# Mutating a minibinder against the bacterial protein CcmA

The target is CcmA, a bacterial cell shape determination protein.

Target sequence: MINKKIKNIQTMIGLDMVIDGSVKLDNGIIVYGQIKGSIKTKGPVRLAKSAIVNGDIFGSDIRIAGVVDGDISSSGLVTLLKTCRVKGDITYKKLVVEDGAKFEGKCEIVIENSNISY

Starting minibinder sequence: QTYLEIIGKEFGIDPEEIKKALKNEKEFVALMKEQLDKVDKSRAFKLFILVQQIMLETGYKNVQIFVSPKSVSLRVELNGEEYIFEKED

Backbone model:
């Protein structure tokens, strides 16, 4: 039986799409177009080389090849690919930066101390 | 190979060497200064990523990297004392 955990992307924002507003979803997302607002998901976020996001990004594993002006909050791995240009603060458990990636801001590791208070 | 092992090879640093140096603040400071003298800003950023991850794995907290157009810096706390390592363009 094939494990399909890594194919958890059910949303794609096409190259010619411009969204003015925030995007909230449960699964992963691939962005080729432009989003003027935040992305909030429990799943992975993939920004293609053509993608432009003006807002904050929240997700599990986040891979950035495009442009981000805003903060990135990952519950796992953030990968800044060689073509990216990111301005903002990044929080993560692990960070990978390819040669050529352009970044300005603060990089900080998320330390989960305990359960959310209940 | 993990990303940390790849970076370690790039700088000629065994991750265990960093863990050992962290046990002695003077050795850690010397190691960081030696490595920073060998690299430009871009490579310093990768060095700081390596150090940050190793410090977290070893149980340290409050390890931050700051990147600007002209510099990159690593802020750490060791035994209640703040250390800042910086590489300028």

The site consists mostly of strands and runs from Tyr92 to Asn113. It mixes largely nonpolar residues, including Leu95, Val97, Phe103, Cys107 and Ile109, with charged ones such as Asp99, Lys106 and Glu108. The binder has 89 residues, so any higher number belongs to the target.

All structures and outcomes here are computed rather than measured. Each variant is made from, and compared with, the baseline, meaning the best design so far.

## Lys46 to Met, Gln53 to Val, Leu56 to Phe, Ile65 to Val

Should this combination be avoided?

Prediction: Yes, modelled binding drops sharply. In the baseline, Lys46 forms a salt bridge with target Asp99, Leu56 rests against Ile109 and Ile111, and Ile65 shares a backbone hydrogen bond with Cys107. The variant finds no reliable placement. Lost charge pairing or crowding by phenylalanine could contribute, but neither is isolated.

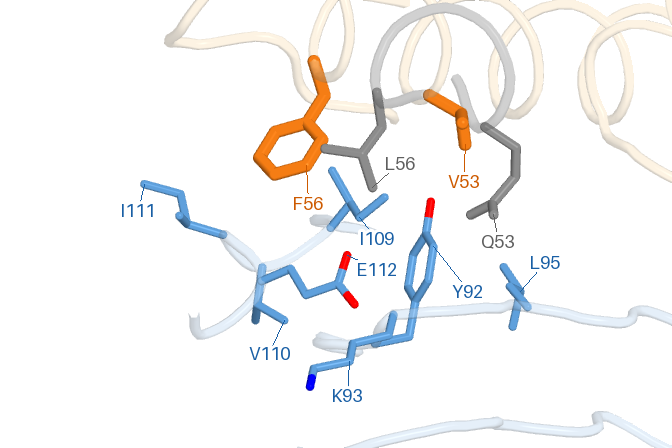
Leu56 to Phe and Gln53 to Val, with old side chains gray, new ones orange, and target residues including Lys93, Ile109 and Ile111 blue. These views use one predicted model apiece and draw its polar contacts as dashes; the description keeps to bonds found in a majority of the models.

## Gln53 to Arg

Is the Arg53 variant a poorer binder than the baseline?

Prediction: Yes, it is expected to be poorer. Helical Gln53 only grazes the target, whereas arginine hydrogen-bonds to the Lys93 backbone and leans on Ile109. Meanwhile, binder Tyr3 shifts its hydrogen bond from the Val97 backbone to that of Leu95. These contacts do not clearly explain the loss.

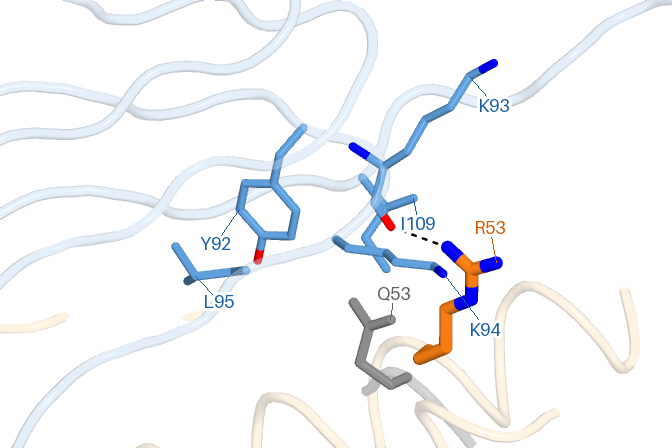
Gln53 to Arg, near target Lys93, Lys94 and Ile109.

## Gln52 to Leu

Would Gln52 to Leu be a gain or a loss for binding?

Prediction: A large computed loss. From its helix, Gln52 hydrogen-bonds to target Tyr92 and the Cys107 backbone while nestling against Ile109. Leucine's side chain cannot make those bonds, which may be why no convincing complex emerges.

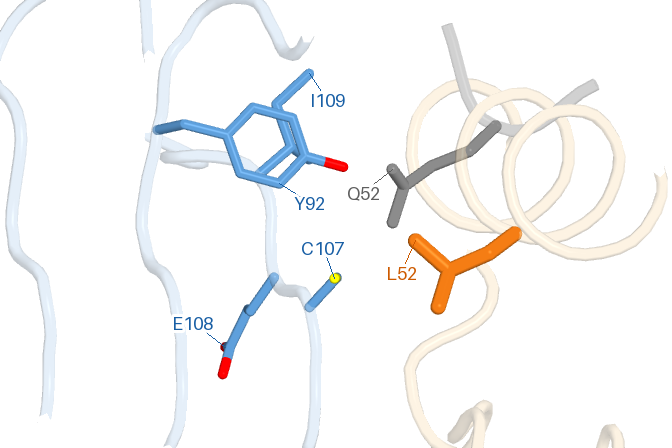
Gln52 to Leu, near target Tyr92, Cys107 and Ile109.

## Ile65 to Glu

Could Ile65 to Glu weaken the interaction?

Prediction: Yes, it is expected to weaken it greatly. Ile65, in the binder's first strand, pairs backbone to backbone with target Cys107. Glutamate has the same backbone groups, yet the binder's position becomes uncertain. A charge may be poorly tolerated beside this strand pairing.

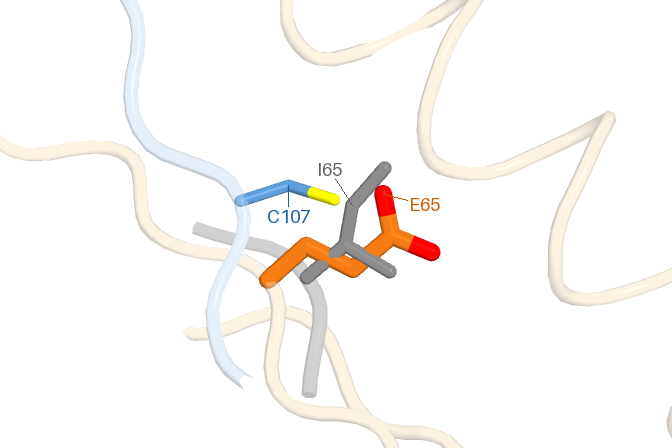
Ile65 to Glu, beside target Cys107.

## Tyr3 to His, Gln52 to Tyr, Gln64 to Met, Val67 to Ile

How would you describe the impact of these mutations on binding?

Prediction: Strongly negative in the model. The original residues all make hydrogen bonds to the target: Tyr3 to Val97, Gln52 to Tyr92 and Cys107, Gln64 to Glu108, and the Val67 backbone to Gly105. The variant has no dependable bound arrangement. Replacing Gln52 is a plausible cause, though the others may contribute.

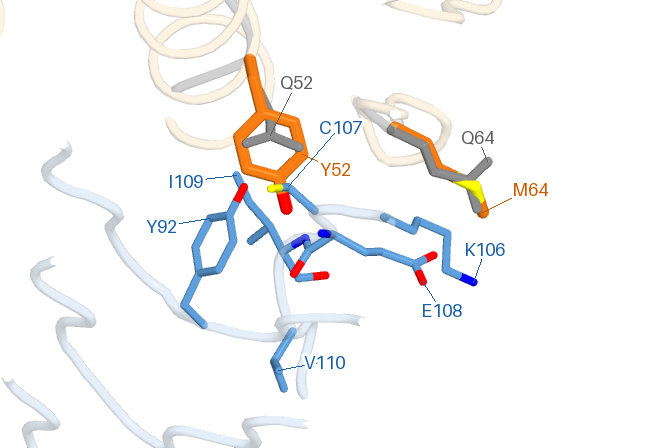
Gln52 to Tyr and Gln64 to Met, overlaid on the baseline pose near target Tyr92, Cys107 and Glu108.

## Gln52 to Arg

What effect does Gln52 to Arg have on affinity?

Prediction: Computed affinity decreases steeply. Arginine can donate hydrogen bonds, but the binder no longer docks convincingly. Together with the leucine result, this suggests that the space by target Tyr92 and Cys107 suits a neutral amide of glutamine's size.

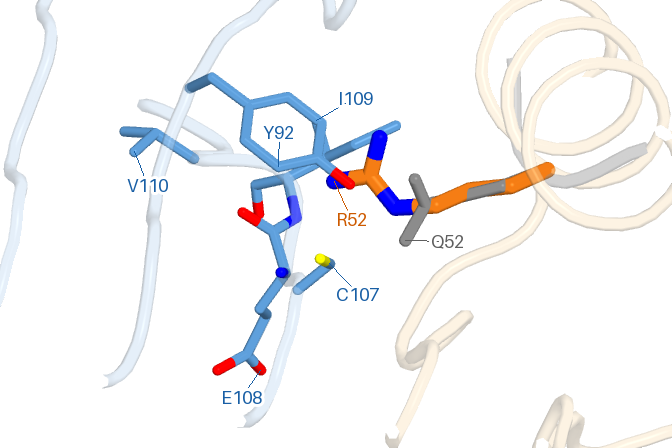
Gln52 to Arg, overlaid on the baseline pose near target Tyr92, Cys107 and Ile109.

## Pro69 to Leu

Should Pro69 to Leu be avoided?

Prediction: Yes, predicted binding drops. Both residues touch target Glu104 from a loop, and leucine adds a backbone hydrogen bond to it. The contacts leave the decline unexplained; proline's rigidity may help hold the loop.

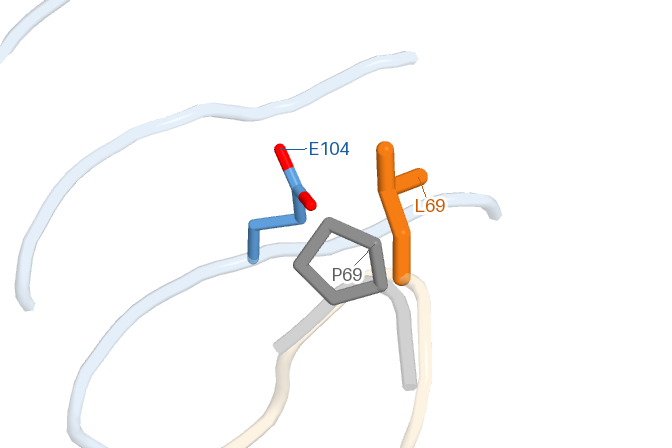
Pro69 to Leu, beside target Glu104.

## Gln53 to Glu

Is the Glu53 variant a poorer binder than the baseline?

Prediction: No, it is modelled as about equivalent. Like glutamine, glutamate only brushes target Lys94 and Ile109, and no salt bridge forms. The starting design remains the baseline.

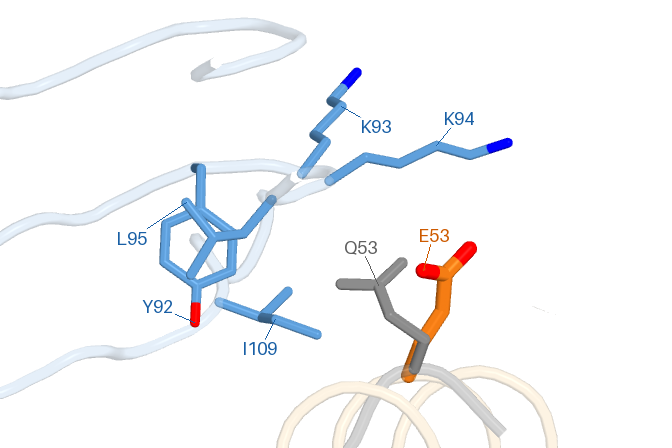
Gln53 to Glu, near target Lys93, Lys94 and Ile109.

## Ile49 to Phe

Would Ile49 to Phe be a gain or a loss for binding?

Prediction: A large modelled loss. Helical Ile49 fits against target Leu95 and Val97, and phenylalanine leaves the complex poorly defined. Both side chains are hydrophobic, so the ring's size or shape is probably responsible.

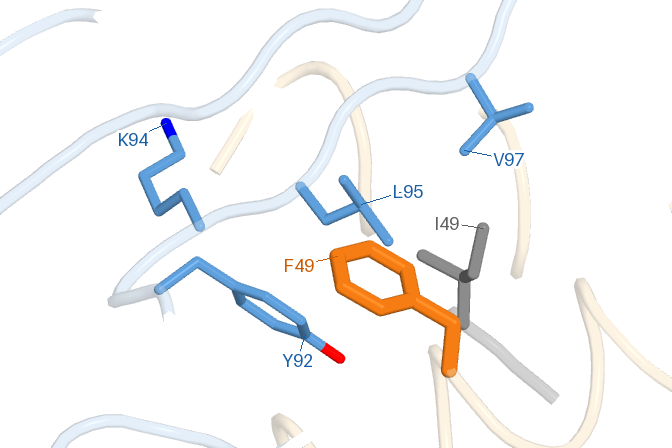
Ile49 to Phe, near target Leu95 and Val97.

## Tyr3 to Pro, Ile49 to Gln, Val63 to Ala, Phe66 to Met

Could these mutations weaken the interaction?

Prediction: Yes, severe weakening is expected. Baseline Ile49 meets target Leu95 and Val97, and Phe66 lies against Lys106, but the variant cannot be reliably positioned. A polar group on that hydrophobic patch, or proline in the first helix, could be disruptive.

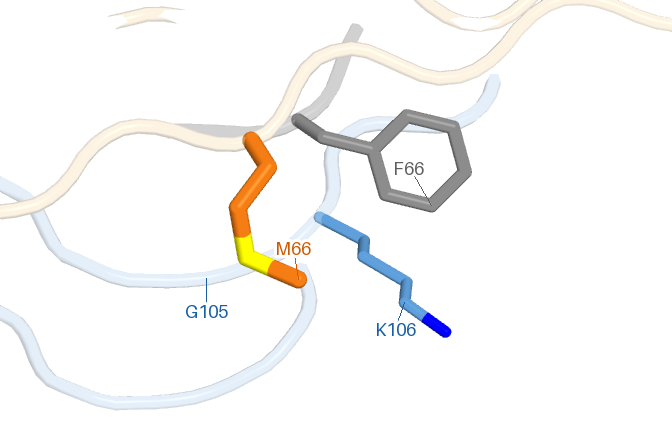
Phe66 to Met, near target Gly105 and Lys106.

## Val76 to Ala

How would you describe the impact of Val76 to Ala on binding?

Prediction: Positive, according to the model. Neither residue contacts the target steadily from the binder's second strand, so the effect is presumably indirect. Gln53 settles against target Ile109 and Gln64 against Lys106, while Tyr3 leaves Val96 and Val97 for Lys94, and Lys61 releases Ile111. This variant becomes the baseline.

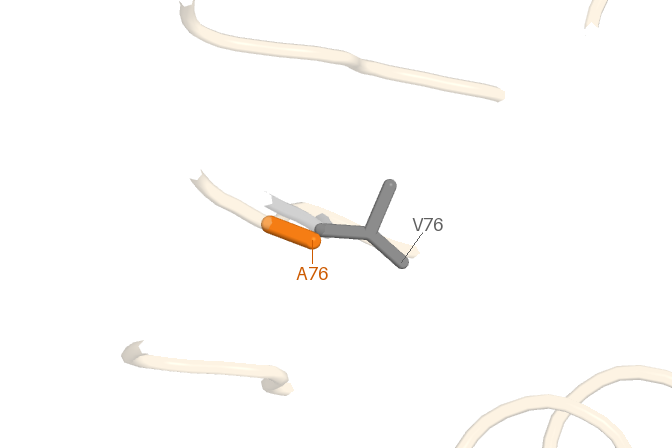
Val76 to Ala, with no target residue close enough to draw.

## Tyr3 to Asp, Phe45 to Val, Gln52 to Trp, Val67 to His

What effect does this set have on affinity?

Prediction: Computed affinity falls greatly. Baseline Phe45 covers target Val97, Phe103 and Cys107, and Val67 also meets Phe103. No trustworthy complex remains, perhaps because the set erodes this hydrophobic packing while also removing the Gln52 amide.

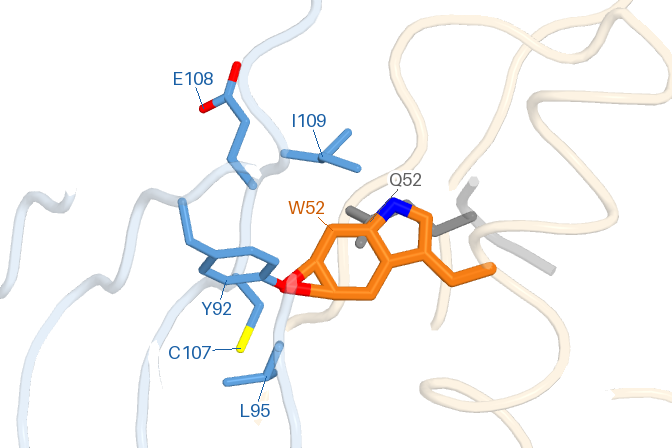
Gln52 to Trp, near target Tyr92, Cys107 and Ile109.

## Ile49 to Val, Val63 to Ile, Ile65 to Met, Phe66 to Thr

Should this combination be avoided?

Prediction: Yes, modelled binding drops. The shorter Val49 keeps target Leu95 but loses Val97. Met65 adds packing against Cys107, and Thr66 still touches Lys106, but Gln52 loses its bond to the Cys107 backbone. Either lost contact could matter.

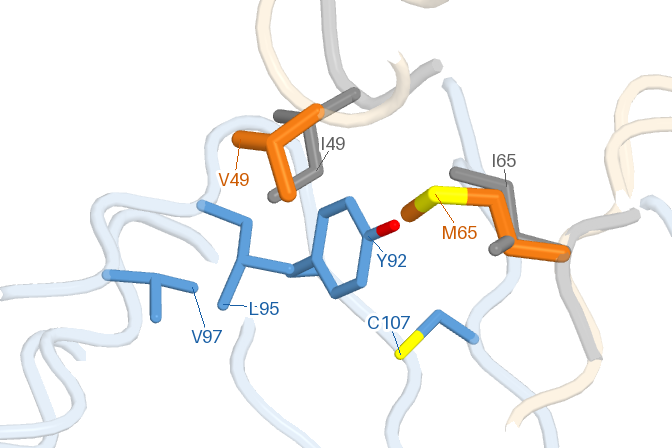
Ile65 to Met and Ile49 to Val, near target Leu95, Val97 and Cys107.

## Tyr60 to Phe

Is the Phe60 variant a poorer binder than the baseline?

Prediction: No, it is expected to be about equivalent. This loop position has no lasting target contact with or without the hydroxyl. The baseline keeps tyrosine.

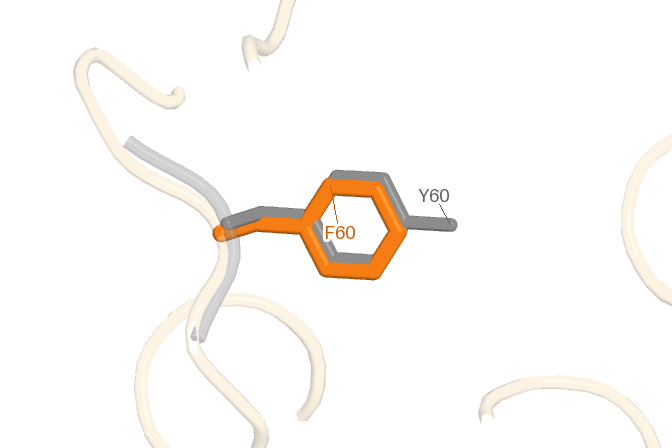
Tyr60 to Phe, with no target residue near enough to show.

## Gln53 to Arg, alongside Ala76

Would Gln53 to Arg be a gain or a loss on this baseline?

Prediction: Neither one; computed binding is similar. Gln53 now already bonds to the target Lys93 backbone and touches Ile109, and arginine repeats those contacts. It is not adopted. Its earlier loss shows that a mutation's effect can depend on the surrounding design.

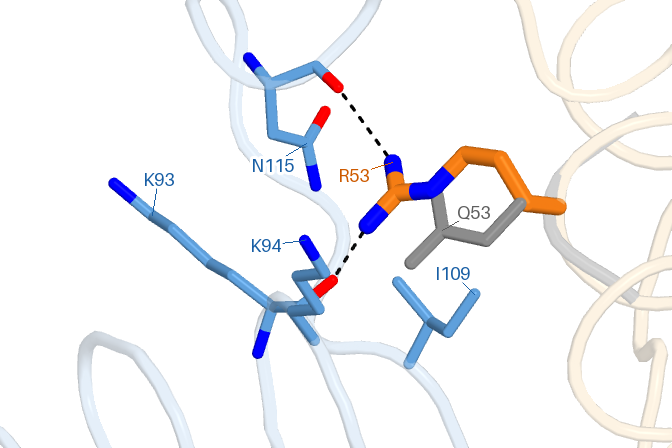
Gln53 to Arg, near target Lys93, Ile109 and Asn115.

## Arg43 to Met, Leu56 to Ala, Gln64 to Asp, Phe66 to Tyr

Could these mutations weaken the interaction?

Prediction: Unlikely; they are expected to strengthen it. Position 64 trades a hydrogen bond with target Glu108 for a salt bridge with Lys106, although Glu108's like charge remains close. Tyr66 preserves the packing against Lys106, Ala56 touches Ile111 as well as Ile109, and position 43 still makes no steady contact. The salt bridge is a plausible contributor, but no mutation is isolated. All four enter the baseline.

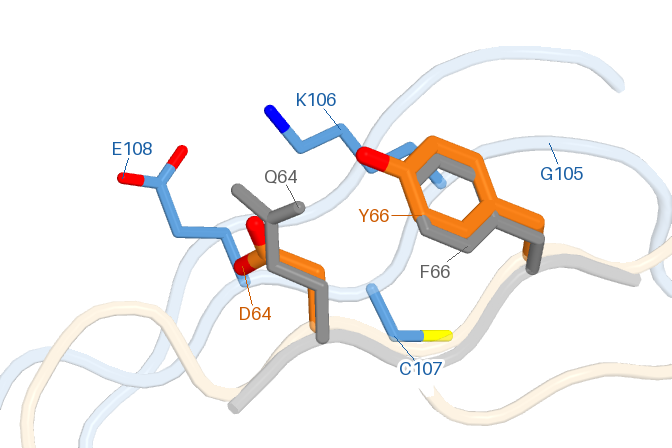
Gln64 to Asp and Phe66 to Tyr, near target Lys106 and Glu108.

## Met43 to Arg, Ile49 to Val, Gln53 to Arg, Asp64 to Glu

How would you describe the impact of this set on binding?

Prediction: Negative in the model. Glu64 keeps the charge but loses the salt bridge to target Lys106, and Val49 again misses Val97. Arg53 gains Ile111 while Ala56 loses Ile109. Side-chain length at 49 and 64 may matter, though the effects cannot be separated.

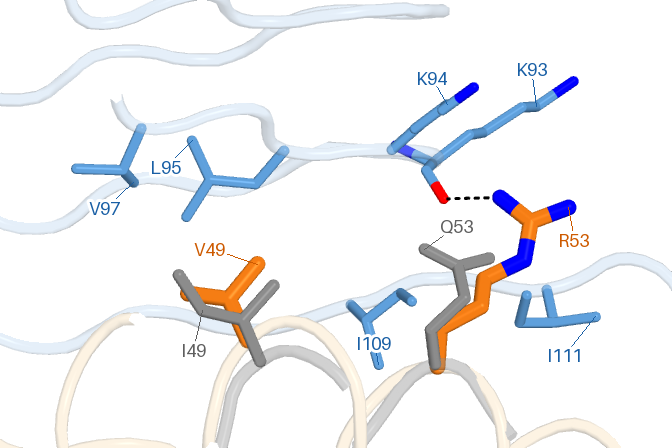
Gln53 to Arg and Ile49 to Val, near target Lys93, Leu95, Val97 and Ile111.

## Lys46 to Glu, Gln53 to Gly, Asp64 to Lys, Val67 to Leu

What effect do these mutations have on affinity?

Prediction: Computed affinity decreases sharply. Baseline Lys46 and Asp64 pair with target Asp99 and Lys106, respectively. Reversing both charges probably brings repulsion, and glycine may loosen the helix. The variant has no well-defined placement and is not kept.

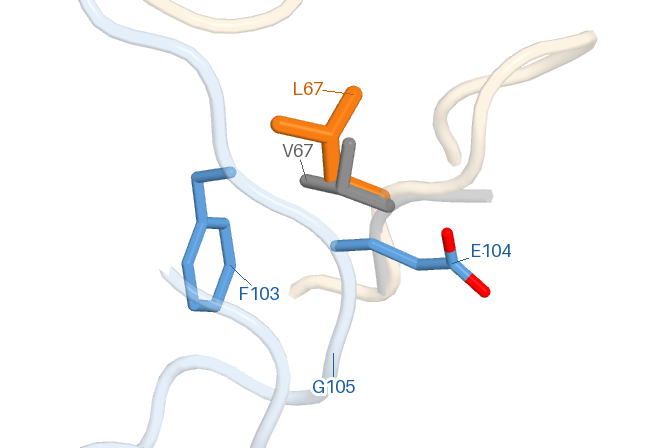
Val67 to Leu, overlaid on the baseline pose near target Phe103, Glu104 and Gly105.

## The resulting design

The best design carries Arg43 to Met, Leu56 to Ala, Gln64 to Asp, Phe66 to Tyr and Val76 to Ala. It is predicted to bind far better than the start, with a confidently modelled interface.

Final sequence: QTYLEIIGKEFGIDPEEIKKALKNEKEFVALMKEQLDKVDKSMAFKLFILVQQIMAETGYKNVDIYVSPKSVSLRAELNGEEYIFEKED

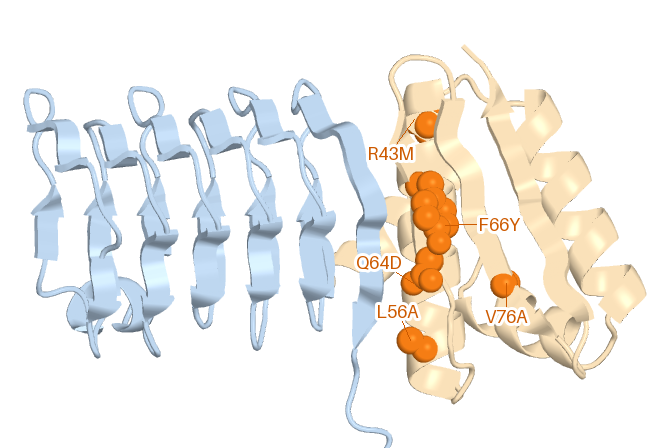
The whole final complex, with the target pale blue, the binder pale orange and side chains that differ from the start as orange spheres.

## What CcmA wants from a binder

The predictions favor a binder strand whose Ile65 and Val67 pair with the backbone of target Cys107 and Gly105. In the best design, Asp64 and aromatic Tyr66 engage target Lys106 and a small Ala56 suffices beside Ile109, though these were introduced together. Alanine is favored over valine at 76, and proline over leucine at 69.

On the helix, the favored arrangement places hydrophobic Phe45 and Ile49 over the patch around target Val97, the Gln52 amide by Tyr92 and Cys107, and positive Lys46 opposite Asp99. Binder Tyr3 again meets Val96 and Val97 in the final model, and no tested replacement improves on Gln53.

The predictions argue most directly against leucine or arginine at 52, phenylalanine at 49 and glutamate at 65. Combined mutations also caution against shortening Ile49 or reversing the charges at 46 and 64.